# Fitting a nanobody to a bacterial enamine/imine deaminase

Our starting design is a 121-residue nanobody that lies against a helix and a neighbouring loop of its target, a bacterial enamine/imine deaminase. Every structure and binding outcome here is computed, not measured.

Target sequence: MTIERIETSKRMSRIVKHNGTIYLCGQVCQDATKDITEQTQTMLDKVEALLLQAGSDKKHILSATIYVKDMSYFSEMNAVWDAWVIEGYAPARACVAAKMAREALLVEISVVAAEIQA

Starting nanobody: QVQLVETGGGLVQPGGSLRLSCTASGFDIRKNYMHWVRQAPGKGLEWLSGILPYSGFTFYADSVKGRFTISRDNAKNTLYLQMNSLQPDDTAVYFCAKSGGGFRIDEFDYWGQGTQVTVSS

Predicted starting complex, target first:
Amino acid sequence: MTIERIETSKRMSRIVKHNGTIYLCGQVCQDATKDITEQTQTMLDKVEALLLQAGSDKKHILSATIYVKDMSYFSEMNAVWDAWVIEGYAPARACVAAKMAREALLVEISVVAAEIQA
Amino acid sequence: QVQLVETGGGLVQPGGSLRLSCTASGFDIRKNYMHWVRQAPGKGLEWLSGILPYSGFTFYADSVKGRFTISRDNAKNTLYLQMNSLQPDDTAVYFCAKSGGGFRIDEFDYWGQGTQVTVSS
């Protein structure tokens, strides 16, 4: 199977597909001036947008690694996550604290998903 | 009570434009997945466009991409579909719908009554 790369720039592809598996580039919020709740919500919206573009959806996420700037954000981030995940379709998840690429970013996610078979 | 009401349909000549409106009550459109769907005479339902909650990312079926634009006014709790370059095969009843998170038509939980769009010379 060939490797398909979608929305490729010099540094990265936003979507990489290989053997029915979809790898998304790291996703962050739409507006980093917002609080953790808004940053998480718009981050997850962007994940869902890329999954739909790639022929997948949030029921087909295999793996999710969530990076929070500080574990003090964990409870508020989870409130958004728990409302967003479809019951029975939670991915394999890890959540860890990490220093972000930009100071204002509170959360980032790395997602691997399965392509929906037609 | 959840209710969706479409307006703005009518008769238009080929190449013309229309803007459809869908006023929602009983829920906040900013917090919900909103969609436009049409049904041409004798055909099944065709999903046209959707908008994600909060961020407002938009999606389009290939059949309407570049011609139709979905938008919303959260203060008026109203969804819009701007339709340009209309052709006779765009003739259909147009519905707005709400879902809890899916983009498959069978996952949509509330629908409007529909508004007729007819493209004819």

Numbering is sequential along each chain, with no antibody scheme. Residues belong to the binder unless marked as the target's, which matters because both chains have an L52.

Of the three binding loops, CDR2 covers the helix: L52, Y54, F57 and F59 rest on a strip formed by target Q41, D45, K46, A49 and L52, while S55 hydrogen-bonds to target D45. In CDR1, Y33 hydrogen-bonds to target E48 and K58, and R30 forms a salt bridge with target E38. In CDR3, F103 leans on target L52 and E107 pairs with target K59.

Each candidate is made from, and compared with, the best design so far, which we call the template.

## The face of the helix

Can you work out the effect of F57K and F103I on how well the binder recognises the target?

Result: Predicted recognition suffers. F57 covers target D45, K46 and A49, and F103 covers target L52. Without both rings, no reliable binding arrangement emerges. Lost packing is a plausible cause, but we cannot separate the replacements.

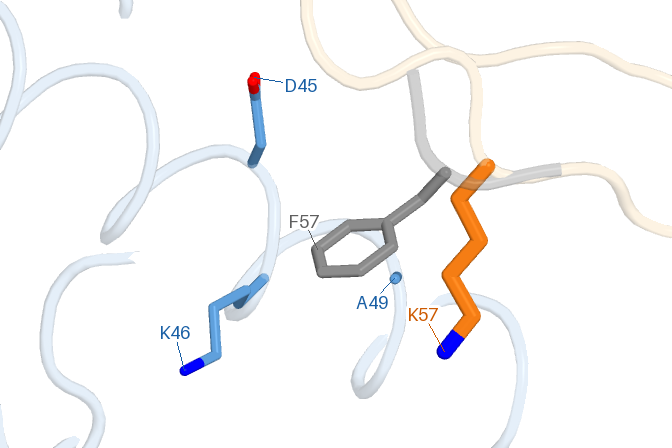
F57K beside target D45, K46 and A49, with the old side chain gray, the new one orange and target residues blue. The close-ups each come from a single predicted structure, whose polar contacts are dashed; only those that persist from model to model count as bonds in the text.

Is the combination of R30K, L52F and Y54T harmful or helpful?

Result: Harmful, the prediction suggests. The original residues supply the salt bridge to target E38 and packing against target Q41, D45 and A49. The candidate's placement is too uncertain to show which change matters.

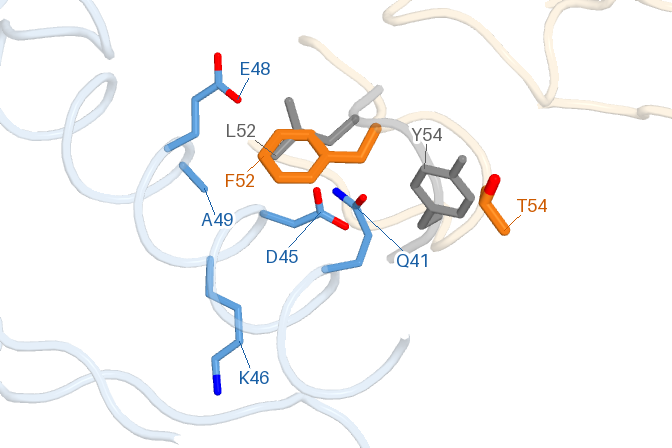
L52F and Y54T with target Q41, D45, K46, E48 and A49.

Should F103L be considered a gain-of-binding variant?

Result: Yes, it gains greatly in predicted binding and becomes the template. Leucine keeps the ring's contact with target L52, which binder L52 now reaches too, although S55, F57 and F59 give up some packing. Perhaps the smaller hydrophobic side chain lets the loops settle better around the target's leucine.

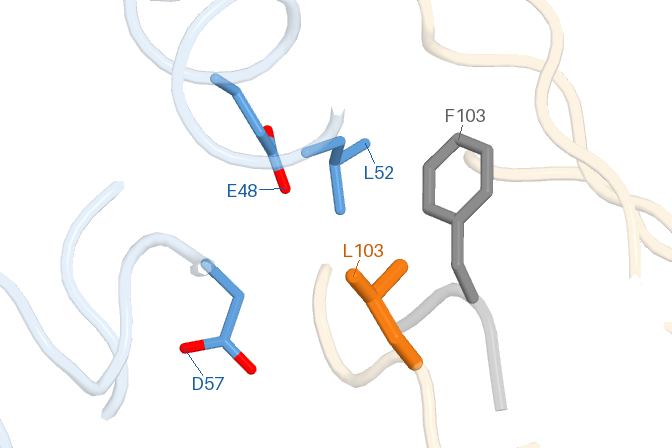
F103L with target E48, L52 and D57.

## The target's loops and the helix beside them

Does the G101I and E107Y variant enhance binding?

Result: No, it reduces predicted binding. G101 only grazes target K58 and I86, whereas isoleucine makes a backbone hydrogen bond to the first and rests against the second. Tyrosine, however, forfeits the salt bridge to target K59, and binder L52 leaves target E48 and L52. These losses may outweigh the gains.

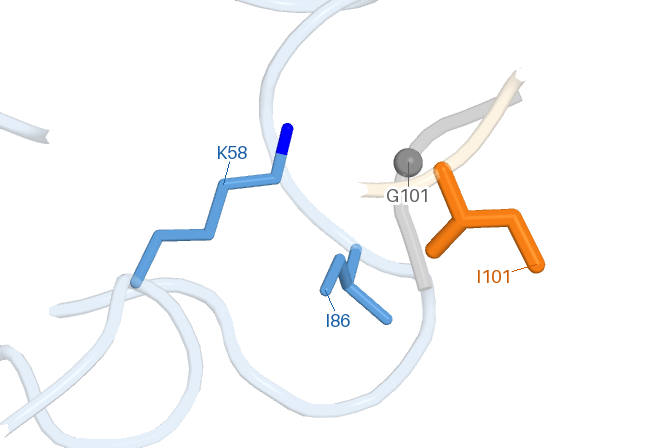
G101I with target K58 and I86.

What do you suppose L52V and S55N do to recognition?

Result: It suffers badly in the prediction. Binder L52 spans target D45, E48, A49 and L52, and S55 hydrogen-bonds to target D45. Valine may be too short or asparagine too large, but there is no dependable structure to check.

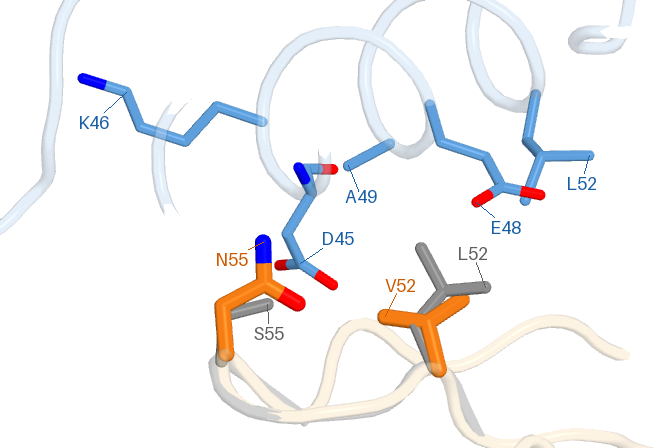
L52V and S55N laid onto the template's pose, with target D45, K46, E48, A49 and L52.

Are G100S and G101R harmful or helpful?

Result: Very harmful, as modelled. G100 has no lasting target contact, and G101 merely brushes target K58 and I86, yet the candidate cannot be placed with confidence. The loop may need glycine's flexibility, or arginine may sit poorly near the positive target K58.

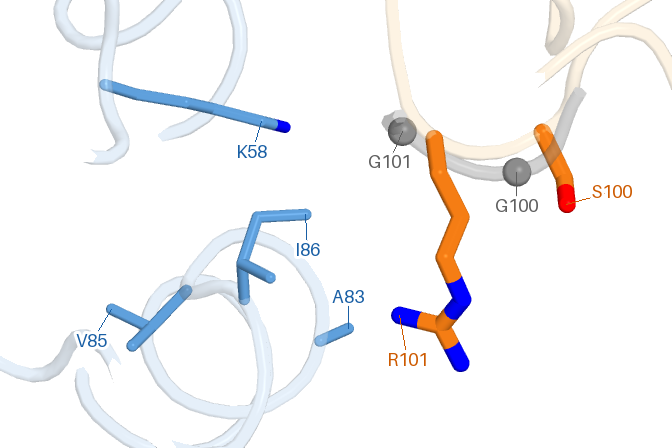
G101R and G100S with target K58, A83, V85 and I86.

## In and around CDR1 and CDR2

Should we count D28T with T58A as a gain of binding?

Result: Yes, it gains predicted binding, and both replacements enter the template. Neither position touches the target consistently, before or after, so the contacts do not explain the improvement.

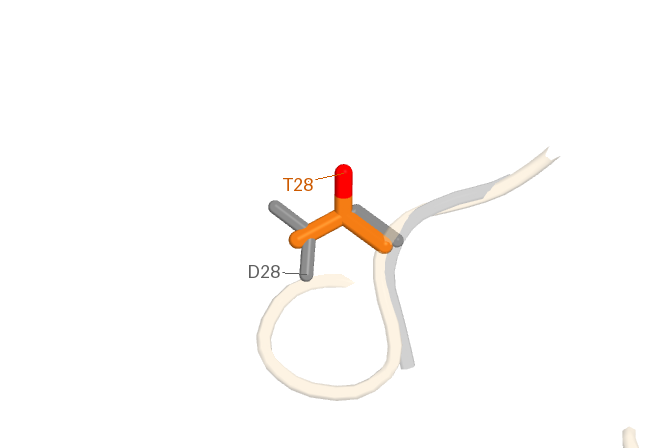
D28T, with no target residue close enough to draw.

Does the candidate carrying L52K, Y54N and S55R enhance binding?

Result: No, it sharply reduces expected binding. In the template, L52 covers target E48, A49 and L52, Y54 meets target Q41, and S55 bonds to target D45. No trustworthy arrangement survives the replacements. Positive charges might seem suited to this partly acidic helix, but shape and nonpolar packing probably matter more.

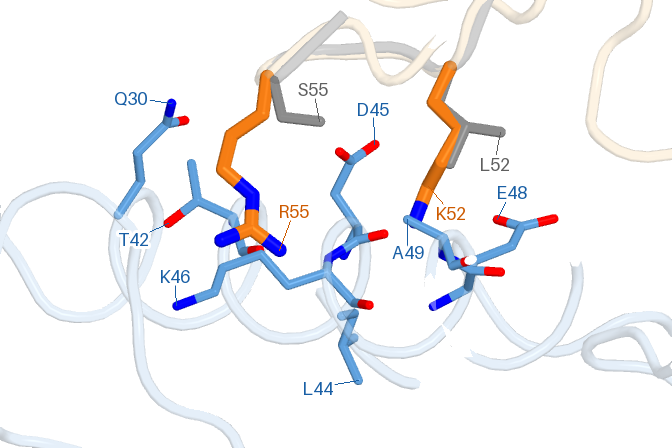
L52K and S55R laid onto the template's pose, with target Q30, T42, L44, D45, K46, E48 and A49.

## Across the three binding loops

Can you tell me how L52F, G101I and I105R affect recognition?

Result: Computed recognition suffers greatly. Phenylalanine picks up target D45 but loses target L52, and neither I101 nor R105 holds a contact. The R30 salt bridge also goes, as do the Y33 bond to target K58 and the S55 backbone bond to target D45, suggesting a wider disturbance.

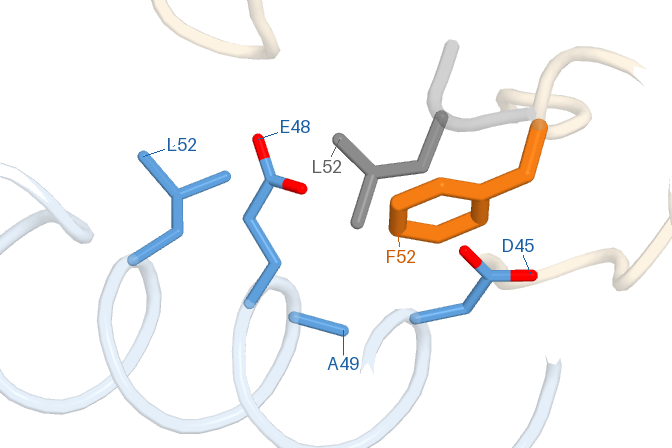
L52F with target D45, E48, A49 and L52.

Is G101I alone harmful or helpful?

Result: Harmful, by prediction. Isoleucine rests against target I86, which glycine scarcely reaches, so added contact does not guarantee improvement. This loop may prefer a backbone shape that glycine adopts more easily.

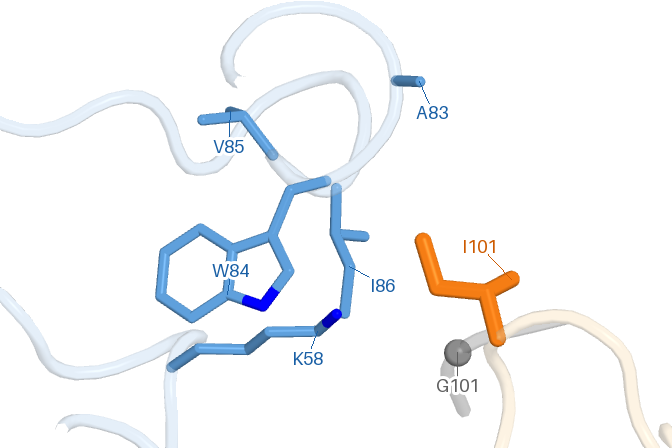
G101I with target K58, A83, W84, V85 and I86.

Should I29F with G100S be considered a gain-of-binding variant?

Result: Yes, modelled binding improves, and we carry both forward. Neither position engages the target before or after, but Y54 now reaches target T42, possibly through a change in loop shape. Since S100 is acceptable here, G101R looks the likelier culprit in the earlier pair.

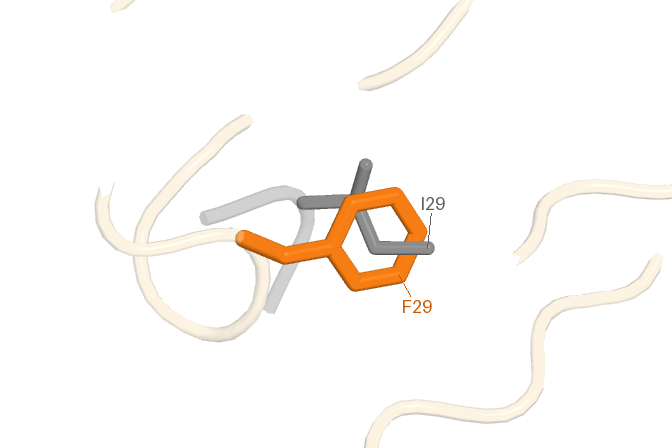
I29F, with no target residue near enough to show.

Does the L52F and I105R variant enhance binding?

Result: No, it greatly reduces predicted binding. Binder positions 52 and 57 both lose target L52, and Y54 leaves target T42. New contacts, including an S55 backbone bond to target Q30, apparently fail to compensate. Position 105 has no regular partner with either side chain.

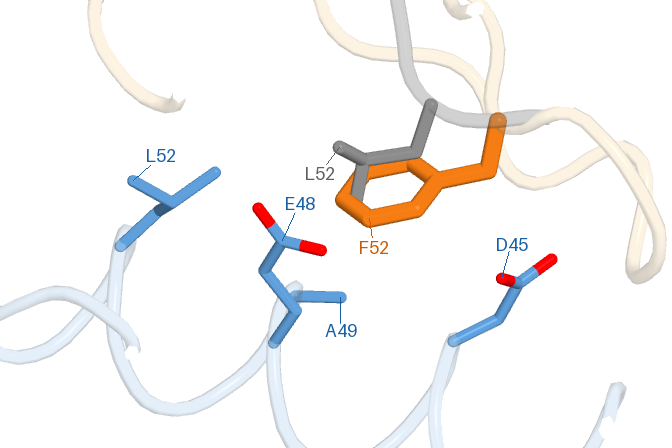
L52F beside target D45, E48, A49 and L52.

How would you expect L52F, G101I and E107D to change recognition?

Result: It suffers severely, as computed. Positions 52 and 57 again lose target L52, and aspartate, shorter than glutamate, drops the salt bridge to target K59. The gains, among them an I101 backbone bond to target K58 and an R104 salt bridge to target D57, seem insufficient.

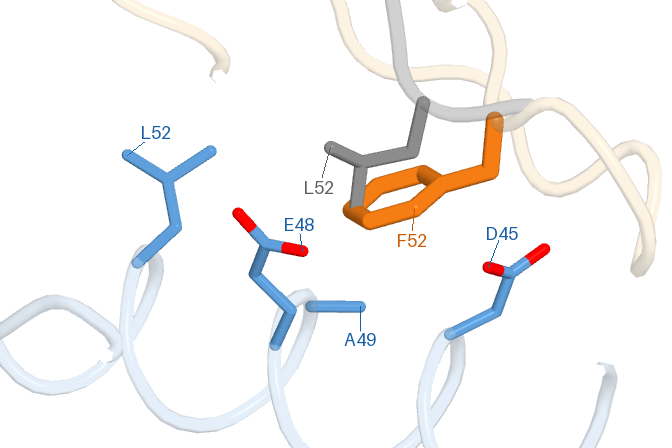
L52F among target D45, E48, A49 and L52.

## Around target L52 and the adjoining loop

Is F59M together with R104H harmful or helpful?

Result: Harmful, according to the prediction. Methionine still lies against target L52, and histidine, like arginine, only skims target K59. The contacts offer no explanation, though a rigid ring may cover the leucine better than a flexible chain.

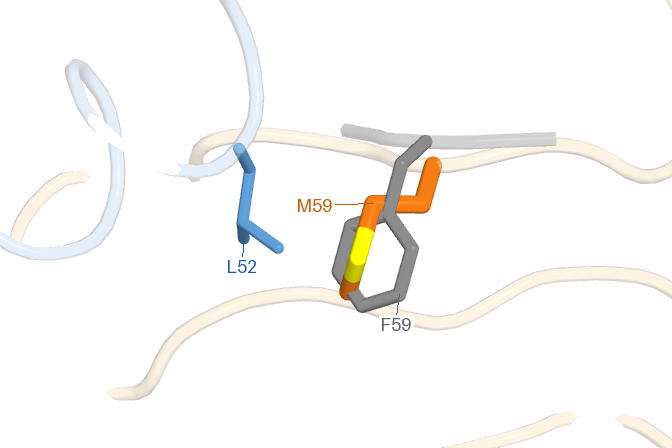
F59M with target L52.

Should L52F by itself count as a gain of binding?

Result: No, it loses predicted binding. The ring keeps target D45, E48 and A49, but it and F57 both lose target L52. Uncovering that leucine is a likely cost. The drop is smaller than with I105R added, suggesting that the arginine carries its own penalty.

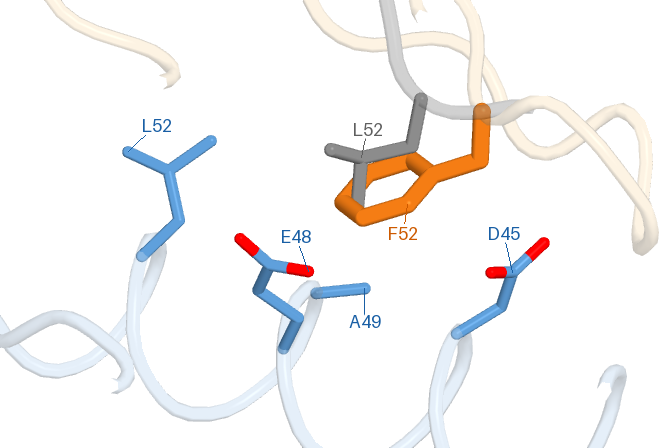
L52F shown with target D45, E48, A49 and L52.

Does combining L52F, F57I and F108I enhance binding?

Result: Yes, it enhances predicted binding and becomes the template. This time F52 retains all of leucine's partners, including target L52. Where F57 touches target A49, L52 and Q53, I57 sits on target K46 and A49. S55 adds a backbone bond to target Q30, and R104 pairs with target D57 as E107 releases target K59.

A smaller neighbour at 57 may make room for the ring at 52. We cannot exclude a contribution from F108I, although that position has no persistent target contact.

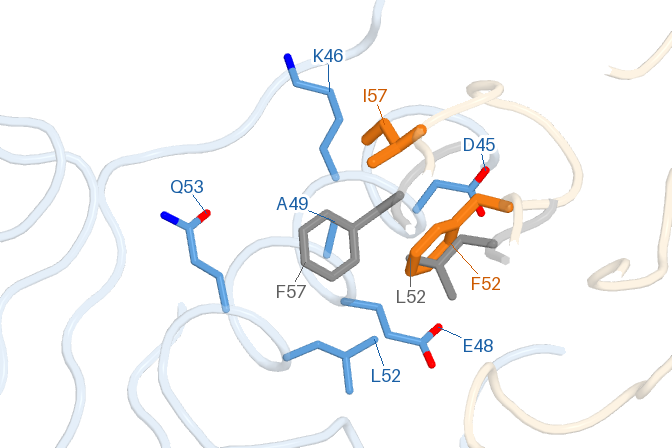
L52F and F57I with target D45, K46, E48, A49, L52 and Q53.

Can you work out what G101I and I108M do to recognition?

Result: Predicted recognition suffers. Glycine already makes the backbone bond to target K58, so isoleucine adds only packing against target I86, while position 108 stays unengaged. This fits a preference for glycine at 101, though methionine may share the blame.

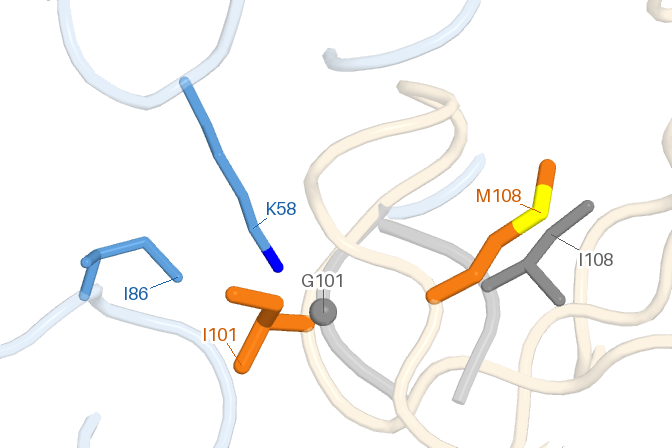
G101I and I108M with target K58 and I86.

## The whole interface

The best design carries D28T, I29F, L52F, F57I, T58A, G100S, F103L and F108I. It is predicted to be far better than the start, with a confidently modelled interface.

Its sequence: QVQLVETGGGLVQPGGSLRLSCTASGFTFRKNYMHWVRQAPGKGLEWLSGIFPYSGIAFYADSVKGRFTISRDNAKNTLYLQMNSLQPDDTAVYFCAKSSGGLRIDEIDYWGQGTQVTVSS

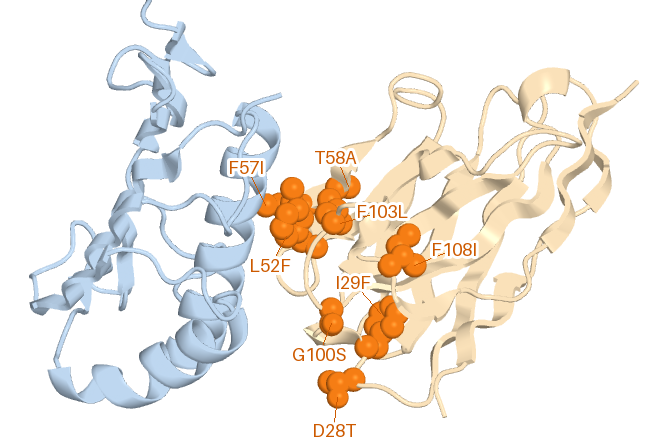
The final complex, with the target pale blue, the binder pale orange and side chains that differ from the start as orange spheres.

So what does this target want? The predictions favor hydrophobic cover over target A49 and L52, supplied by binder F52, I57, F59 and L103. Size matters: leucine outperforms phenylalanine at 103, and phenylalanine at 52 comes out ahead only alongside F57I and F108I.

Around that patch, they favor Y33 hydrogen-bonding to target E48 and K58, an aromatic Y54 against target Q41 and T42, and a small, polar S55 bonding to target D45. At the target's loop, G101 bonds through the backbone to target K58, and positive R104 meets target D57.

They argue against bulky residues at 101, arginine at 105, long positive side chains introduced together at 52 and 55, and replacements that pull binder position 52 away from target L52.